User: The target is the MmgE/PrpD C-terminal domain-containing protein from bacteria.

Target sequence: MNSLGHSYEMMNLYFKPYSCCRWAQPGVDGALKIMTQNTLGVDDIKTIKVFTFKESAALSCDYPKNTEEAQYNIAFPIAAALLDKEVGPRQVLAPRLFDKDIQKIMDKITILAQERFQEEFPVKAESEVEITTADGHLFSSGVMSARWDLSTTLPTDQELEDKFLWLVSPILGKSKATALKKMVMHFDREKNLDKLIGLCTDQKEE

Starting binder sequence: SRRERIREALKVFMEEILEVGKDKSEEGLEKIIALAATFVFLAQVYGEKDLLEEFRKFLIDNFGDNEELSAYFNQLFS

This is the structural model for those sequences.
Amino acid sequence: MNSLGHSYEMMNLYFKPYSCCRWAQPGVDGALKIMTQNTLGVDDIKTIKVFTFKESAALSCDYPKNTEEAQYNIAFPIAAALLDKEVGPRQVLAPRLFDKDIQKIMDKITILAQERFQEEFPVKAESEVEITTADGHLFSSGVMSARWDLSTTLPTDQELEDKFLWLVSPILGKSKATALKKMVMHFDREKNLDKLIGLCTDQKEE
Amino acid sequence: SRRERIREALKVFMEEILEVGKDKSEEGLEKIIALAATFVFLAQVYGEKDLLEEFRKFLIDNFGDNEELSAYFNQLFS
Repeated sequence: MNSLGHSYEMMNLYFKPYSCCRWAQPGVDGALKIMTQNTLGVDDIKTIKVFTFKESAALSCDYPKNTEEAQYNIAFPIAAALLDKEVGPRQVLAPRLFDKDIQKIMDKITILAQERFQEEFPVKAESEVEITTADGHLFSSGVMSARWDLSTTLPTDQELEDKFLWLVSPILGKSKATALKKMVMHFDREKNLDKLIGLCTDQKEE
Repeated sequence: SRRERIREALKVFMEEILEVGKDKSEEGLEKIIALAATFVFLAQVYGEKDLLEEFRKFLIDNFGDNEELSAYFNQLFS
């Protein structure tokens, strides 16, 4: 990932050229869609197949040995999402990245390249997920796309607020994270940066 | 102007991050993450792309070797 070691003006809004989390996102969304729409639990799953393009299929599906490998993995984020319903820094860091229940789900995942997705790449980074349940039923997600393929779609204020709260609430507690969000959204009225700094550095409390 | 105020915030946040970063404990790391997330959010909401890039470079230069912080920073800029 060159996002930490490289910079060019346009890339400040994009992942590294080899961003794993972006290419894994359609598979994550597809798996969760199937589970929700069909009211399935993780224990119902027998197999998971992910159909995708060659570059995505070339990502590792082995058990990650460190945070970098977890971020560069195609199977790990799907497995983590099925258990945790999210994939963020806590999933790709120890101890969660070594979790045995995540590994058991990874063992059920097969990644397969298909020409139909290859023809659309790189304009569209698409995947389709199939889950077979222990009782023999097969469910499909349909074609899933990354939320920000090569389009110039910018996040809305609400999406930025949601991401901020998601990352910060576990650290500061919901009350402080919400207060901080409000201060940022009304920045024109803030006269003193000390309040912003204070909320970030005070002890966590709900 | 609002841009000028956000540029002042950039300087203040960078200074505070370096100060709290002297504490290598989990508490210090959490403060860095909260401060970084707040400035990124501020710059994104108000469209200050060049200040956001300045901040990204600052984080890489000072903390790029820290695996835990890098995981959070990757999410902030994704």

Reply: All the structures and binding outcomes here come from computation, and none is measured.

User: The first trial combines R5N and E68K. Binder R5 lies against target F187 and hydrogen-bonds to the backbone of F187 and E190, while binder E68 touches target L93. What happens?

Reply: The pair is predicted to be tolerated, with no real gain, so the starting design remains the running best. N5 gives up the hydrogen bonds but touches target F187 and K191, and K68 still meets L93. A new salt bridge from binder E8 to target K191 may compensate.

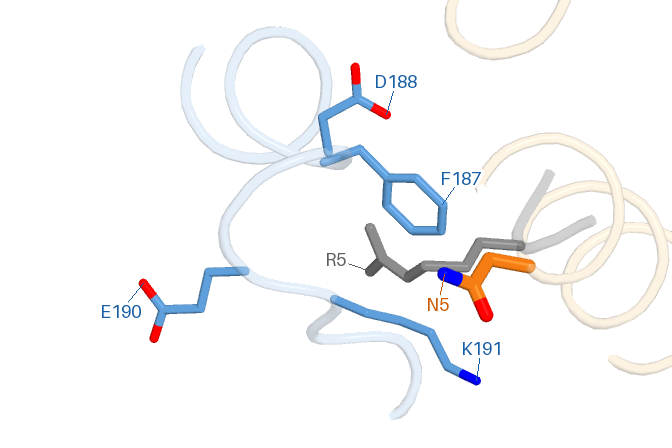
R5N beside target F187, D188, E190 and K191, with the old side chain gray, the new one orange and target residues blue. These views use one predicted model apiece and draw its polar contacts as dashes; the text follows the consensus of the predictions, so the two can differ.

User: What about A71M, in the binder's fourth helix, where alanine touches target L93?

Reply: This replacement is predicted to be advantageous and joins the running best. M71 reaches target T67, although binder E67 loses its hydrogen bond to that residue's backbone. The longer, flexible side chain may fill space that alanine leaves empty.

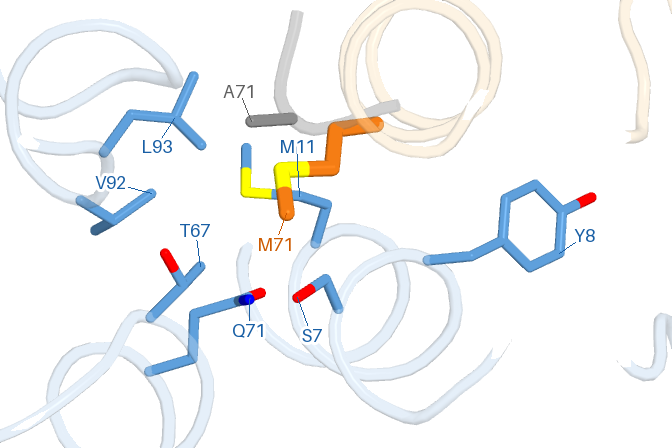
A71M with target T67, Q71, V92 and L93.

User: Next come A37K and E68L. Binder A37, in the second helix, rests on target F164, and binder E68 now has no stable contact.

Reply: Together they are predicted to be damaging, and neither is kept. K37 touches target L167, V168 and I171 and hydrogen-bonds to the L167 backbone, while L68 meets target P89, R90 and L93. However, binder Q75 and S78 lose their backbone hydrogen bonds to target K163. A charge among hydrophobic side chains could be costly, though either replacement may be responsible.

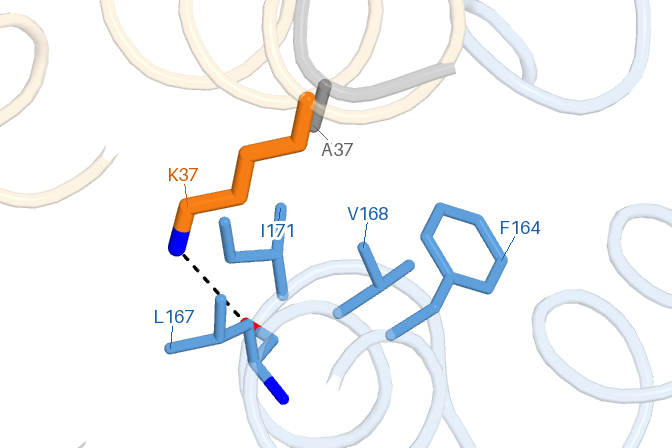
A37K with target F164, L167, V168 and I171.

User: And K49N with L76I? Binder K49, in the third helix, makes no lasting contact, and binder L76 only grazes target K163 and L167.

Reply: The combination is predicted to be advantageous, so both enter the running best. N49 also stays clear of the target, while I76 sits against L167 and makes a backbone hydrogen bond to K163. Isoleucine's branching may seat this end of the helix better, but a contribution from N49 cannot be excluded.

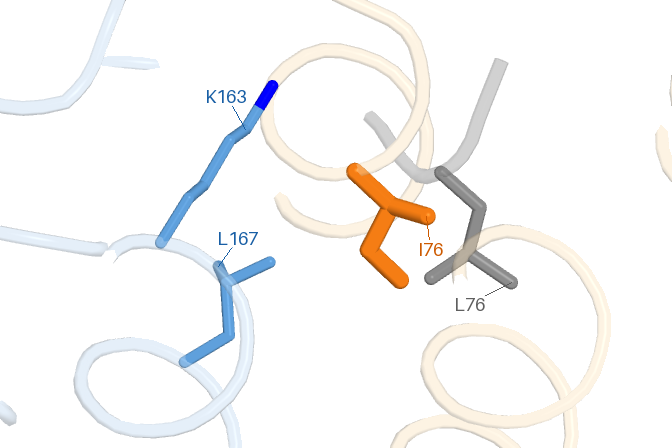
L76I with target K163 and L167.

User: Consider F41E with N74E. Binder F41 nestles among target L160, E161, F164, K181, V184 and M185, and binder N74 brushes target P17, Y18 and R22.

Reply: This trial is predicted to be severely damaging and is set aside. E41 retains only L160, F164 and V184, and E74 has no settled partner. Trading an aromatic ring for a charge in a largely hydrophobic pocket is a plausible cause, although E74 may share the cost.

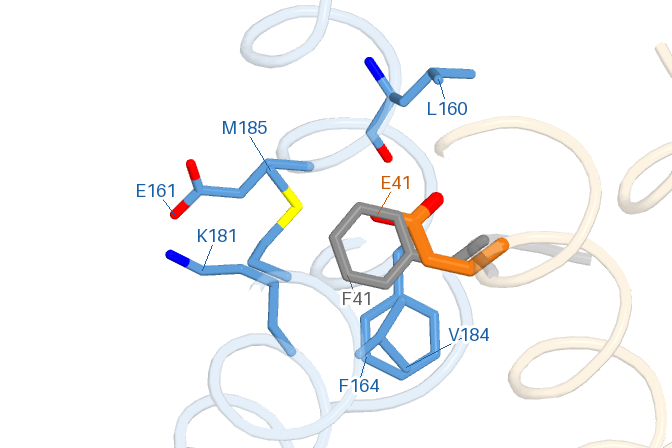
F41E among target L160, E161, F164, K181, V184 and M185.

User: How do M71V and N74D fare? In the running best, binder M71 touches target P89, and binder N74 still skims P17, Y18 and R22.

Reply: They too are predicted to be severely damaging, and are dropped. V71 touches target P89 and L93, while D74 holds no contact. The contacts do not explain so large a loss. Valine and aspartate both form helices relatively poorly, which might unsettle the fourth helix.

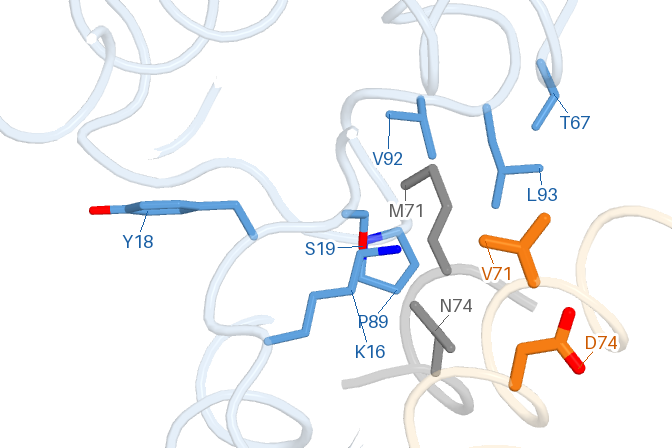
M71V and N74D with target Y18, S19, T67, P89, V92 and L93.

User: What does I33V do, where binder I33 leans on target I171?

Reply: It is predicted to be tolerated, leaving the running best unchanged. V33 still reaches I171, so the extra carbon of isoleucine appears dispensable.

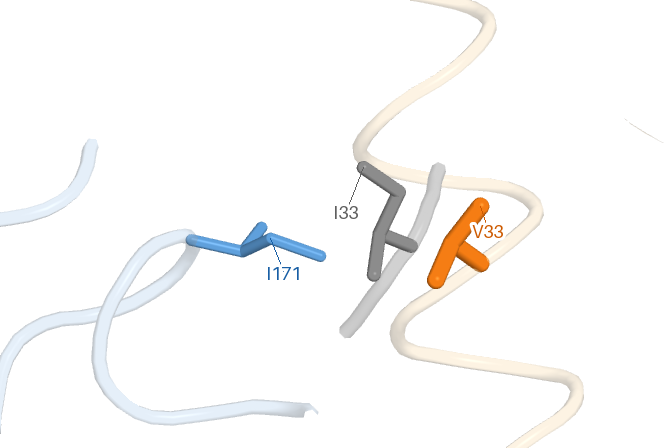
I33V next to target I171.

User: And Q75M? Binder Q75 makes a backbone hydrogen bond to target K163.

Reply: Methionine is predicted to be tolerated, but is not carried forward. It preserves that bond, which does not need a particular side chain, and adds contacts with target P89, W166 and L167. The extra hydrophobic contact brings no clear computed benefit.

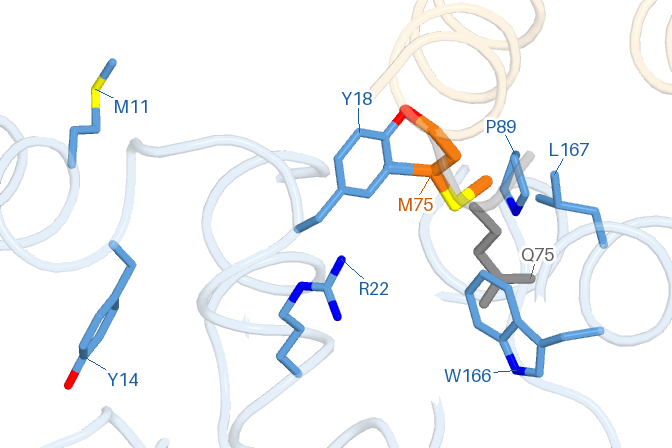
Q75M with target Y18, P89, W166 and L167.

User: Suppose binder N74, with its faint contacts to target P17, Y18 and R22, undergoes N74K.

Reply: The change is predicted to be tolerated, and the running best stands. K74 finds no steady partner, so asparagine's light contacts seem unnecessary. Losing them is therefore unlikely to explain the trials containing N74E or N74D. Negative charge could matter, but both came with another replacement.

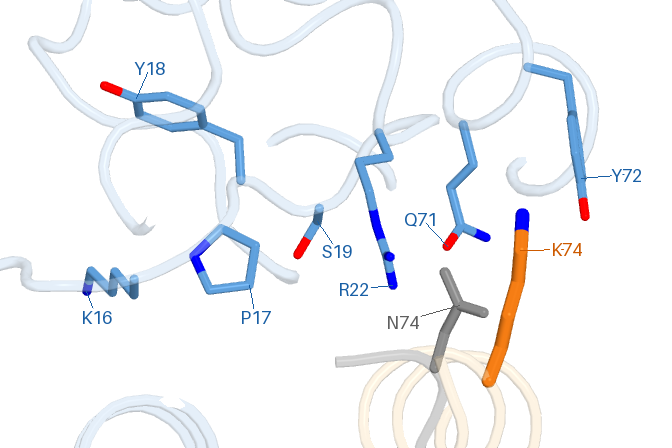
N74K near target P17, Y18, S19 and R22.

User: What about I76Y? Binder I76 touches target L167 and hydrogen-bonds through its backbone to K163.

Reply: Tyrosine is predicted to be damaging, so isoleucine stays. Y76 still meets L167, but the binder shifts on the target, and both position 76 and binder S78 lose their backbone bonds to K163. The ring is probably too bulky for the original arrangement.

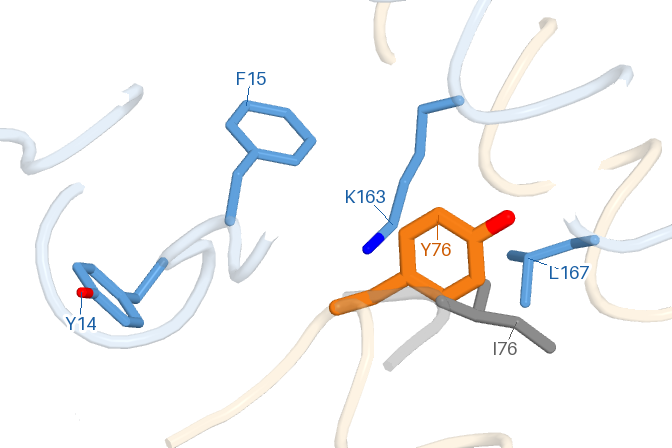
I76Y with target Y14, F15, K163 and L167, the old binder laid onto the new pose.

User: Now take F41N with Y72F. Binder F41 fills the pocket around target L160, F164, V184 and M185, while binder Y72 has no persistent contact.

Reply: The pairing is predicted to be severely damaging and is discarded. N41 hydrogen-bonds to the target L160 backbone and otherwise touches only F164, while F72 meets target P89 and R90. Both trials that make position 41 polar lose much of its packing, suggesting that the pocket needs hydrophobic bulk, though neither isolates that replacement.

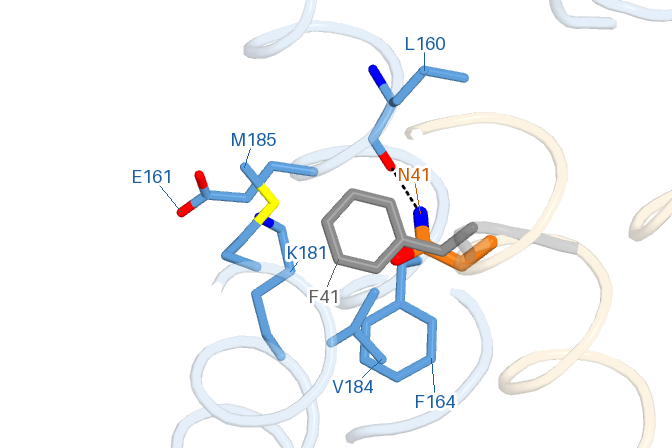
F41N among target L160, E161, F164, K181, V184 and M185.

User: What of V12A with M71V? Binder V12, in the first helix, rests on target L193 and I197, and binder M71 on target P89.

Reply: These are predicted to be severely damaging, and neither is adopted. A12 scarcely reaches its two partners, whereas V71 touches target P89, V92 and L93. Thinner packing at position 12 may hurt. Valine at 71 is also suspect, since it appears in two heavy losses, each time with a different companion.

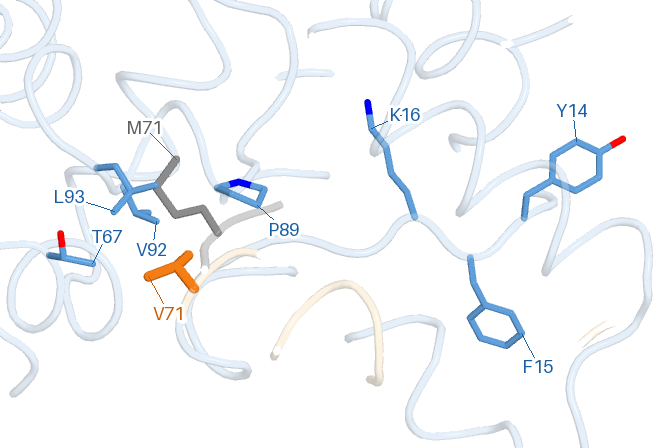
M71V with target T67, P89, V92 and L93.

User: And A34F with M71P? Binder A34 sits against target L172 and C200, and binder M71 against target P89.

Reply: The two are predicted to be damaging and are not retained. F34 keeps its partners and adds target V168, I171 and Q203, while P71 touches target T67, Q71, P89, V92 and L93. Despite the wider contact, the ring may crowd a site suited to alanine, or proline may distort the fourth helix.

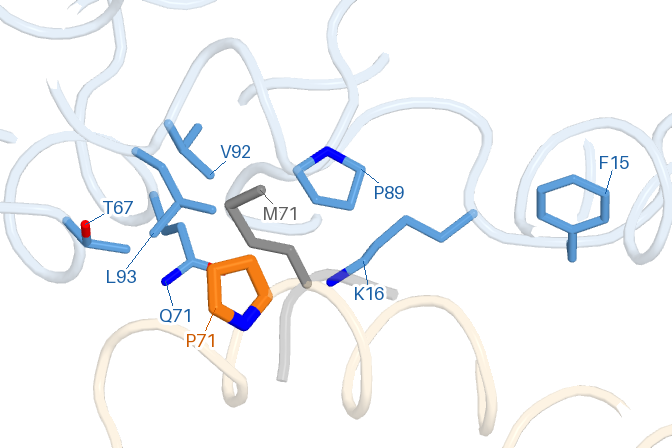
M71P with target T67, Q71, P89, V92 and L93.

User: How about L42A, where binder L42 lies against target V184 and F187?

Reply: Shortening this side chain is predicted to be damaging, so leucine remains. A42 only just reaches V184 and no longer meets F187, and binder R5 also loses its packing against F187. Leucine likely holds together a hydrophobic cluster around that target ring.

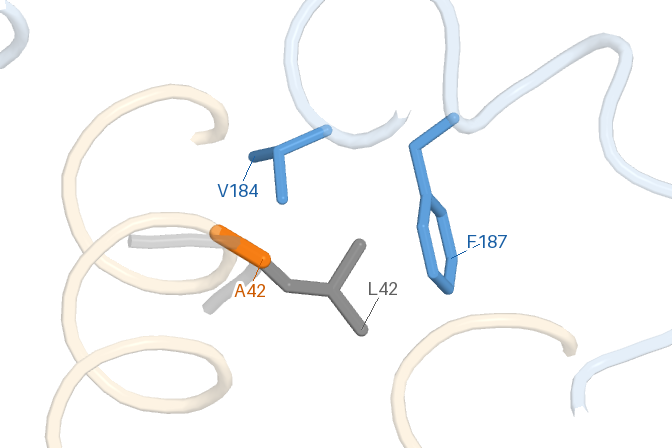
L42A with target V184 and F187.

User: What does R5F do? Binder R5 touches target F187 and hydrogen-bonds to the backbone of F187 and E190.

Reply: Phenylalanine here is predicted to be damaging and is not kept. F5 touches target F187 and K191 without those bonds, and binder I76 loses contact with target L167. Asparagine also gave up the bonds and was tolerated alongside E68K, so their loss may not be the whole explanation. This spot beside a charged target loop may prefer a polar residue.

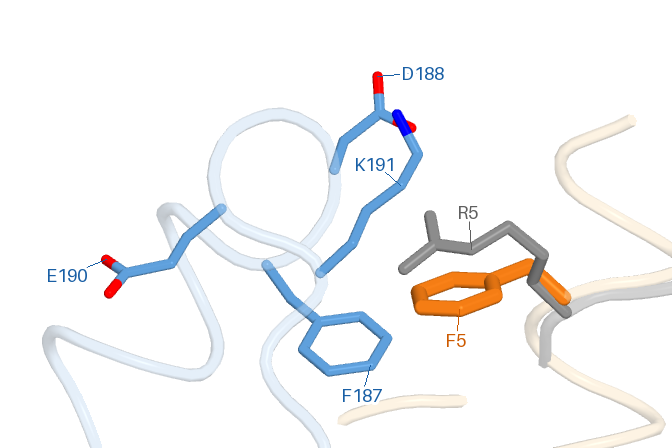
R5F with target F187, D188, E190 and K191.

User: Which design is best overall?

Reply: It carries K49N, A71M and L76I. It is predicted to be strongly advantageous relative to the start, and its interface is modelled with confidence.

Final binder sequence: SRRERIREALKVFMEEILEVGKDKSEEGLEKIIALAATFVFLAQVYGENDLLEEFRKFLIDNFGDNEELSMYFNQIFS

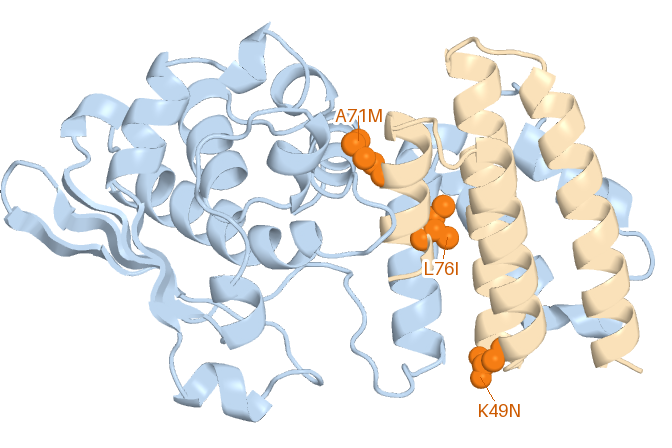
The final complex, with the target pale blue, the binder pale orange and the side chains that differ from the start as orange spheres.

User: What does this target want from a binder?

Reply: The predictions favor a hydrophobic face on the binder's second helix, with phenylalanine at 41 among target L160, F164, V184 and M185, and leucine at 42 against target V184 and F187. Binder V12 and L35 cover target I197, and either isoleucine or valine serves at 33. Nearby, binder R5 and Y46 hydrogen-bond to the target backbone around F187, and binder R2 pairs with target D188, though these bonds are not shown to be essential.

In the fourth helix, the predictions favor methionine at 71 and, with N49 alongside, isoleucine at 76, keeping the backbone bonds to target K163. Positions 74 and 75 accept lysine and methionine respectively.

They disfavor alanine at 42 and the aromatic replacements R5F and I76Y. On the weaker evidence of paired replacements, they also disfavor polar residues at 41, lysine at 37, phenylalanine at 34, alanine at 12, valine or proline at 71, and acidic residues at 74. Overall, they favor side chains that fit the available space over those that merely touch more of the target.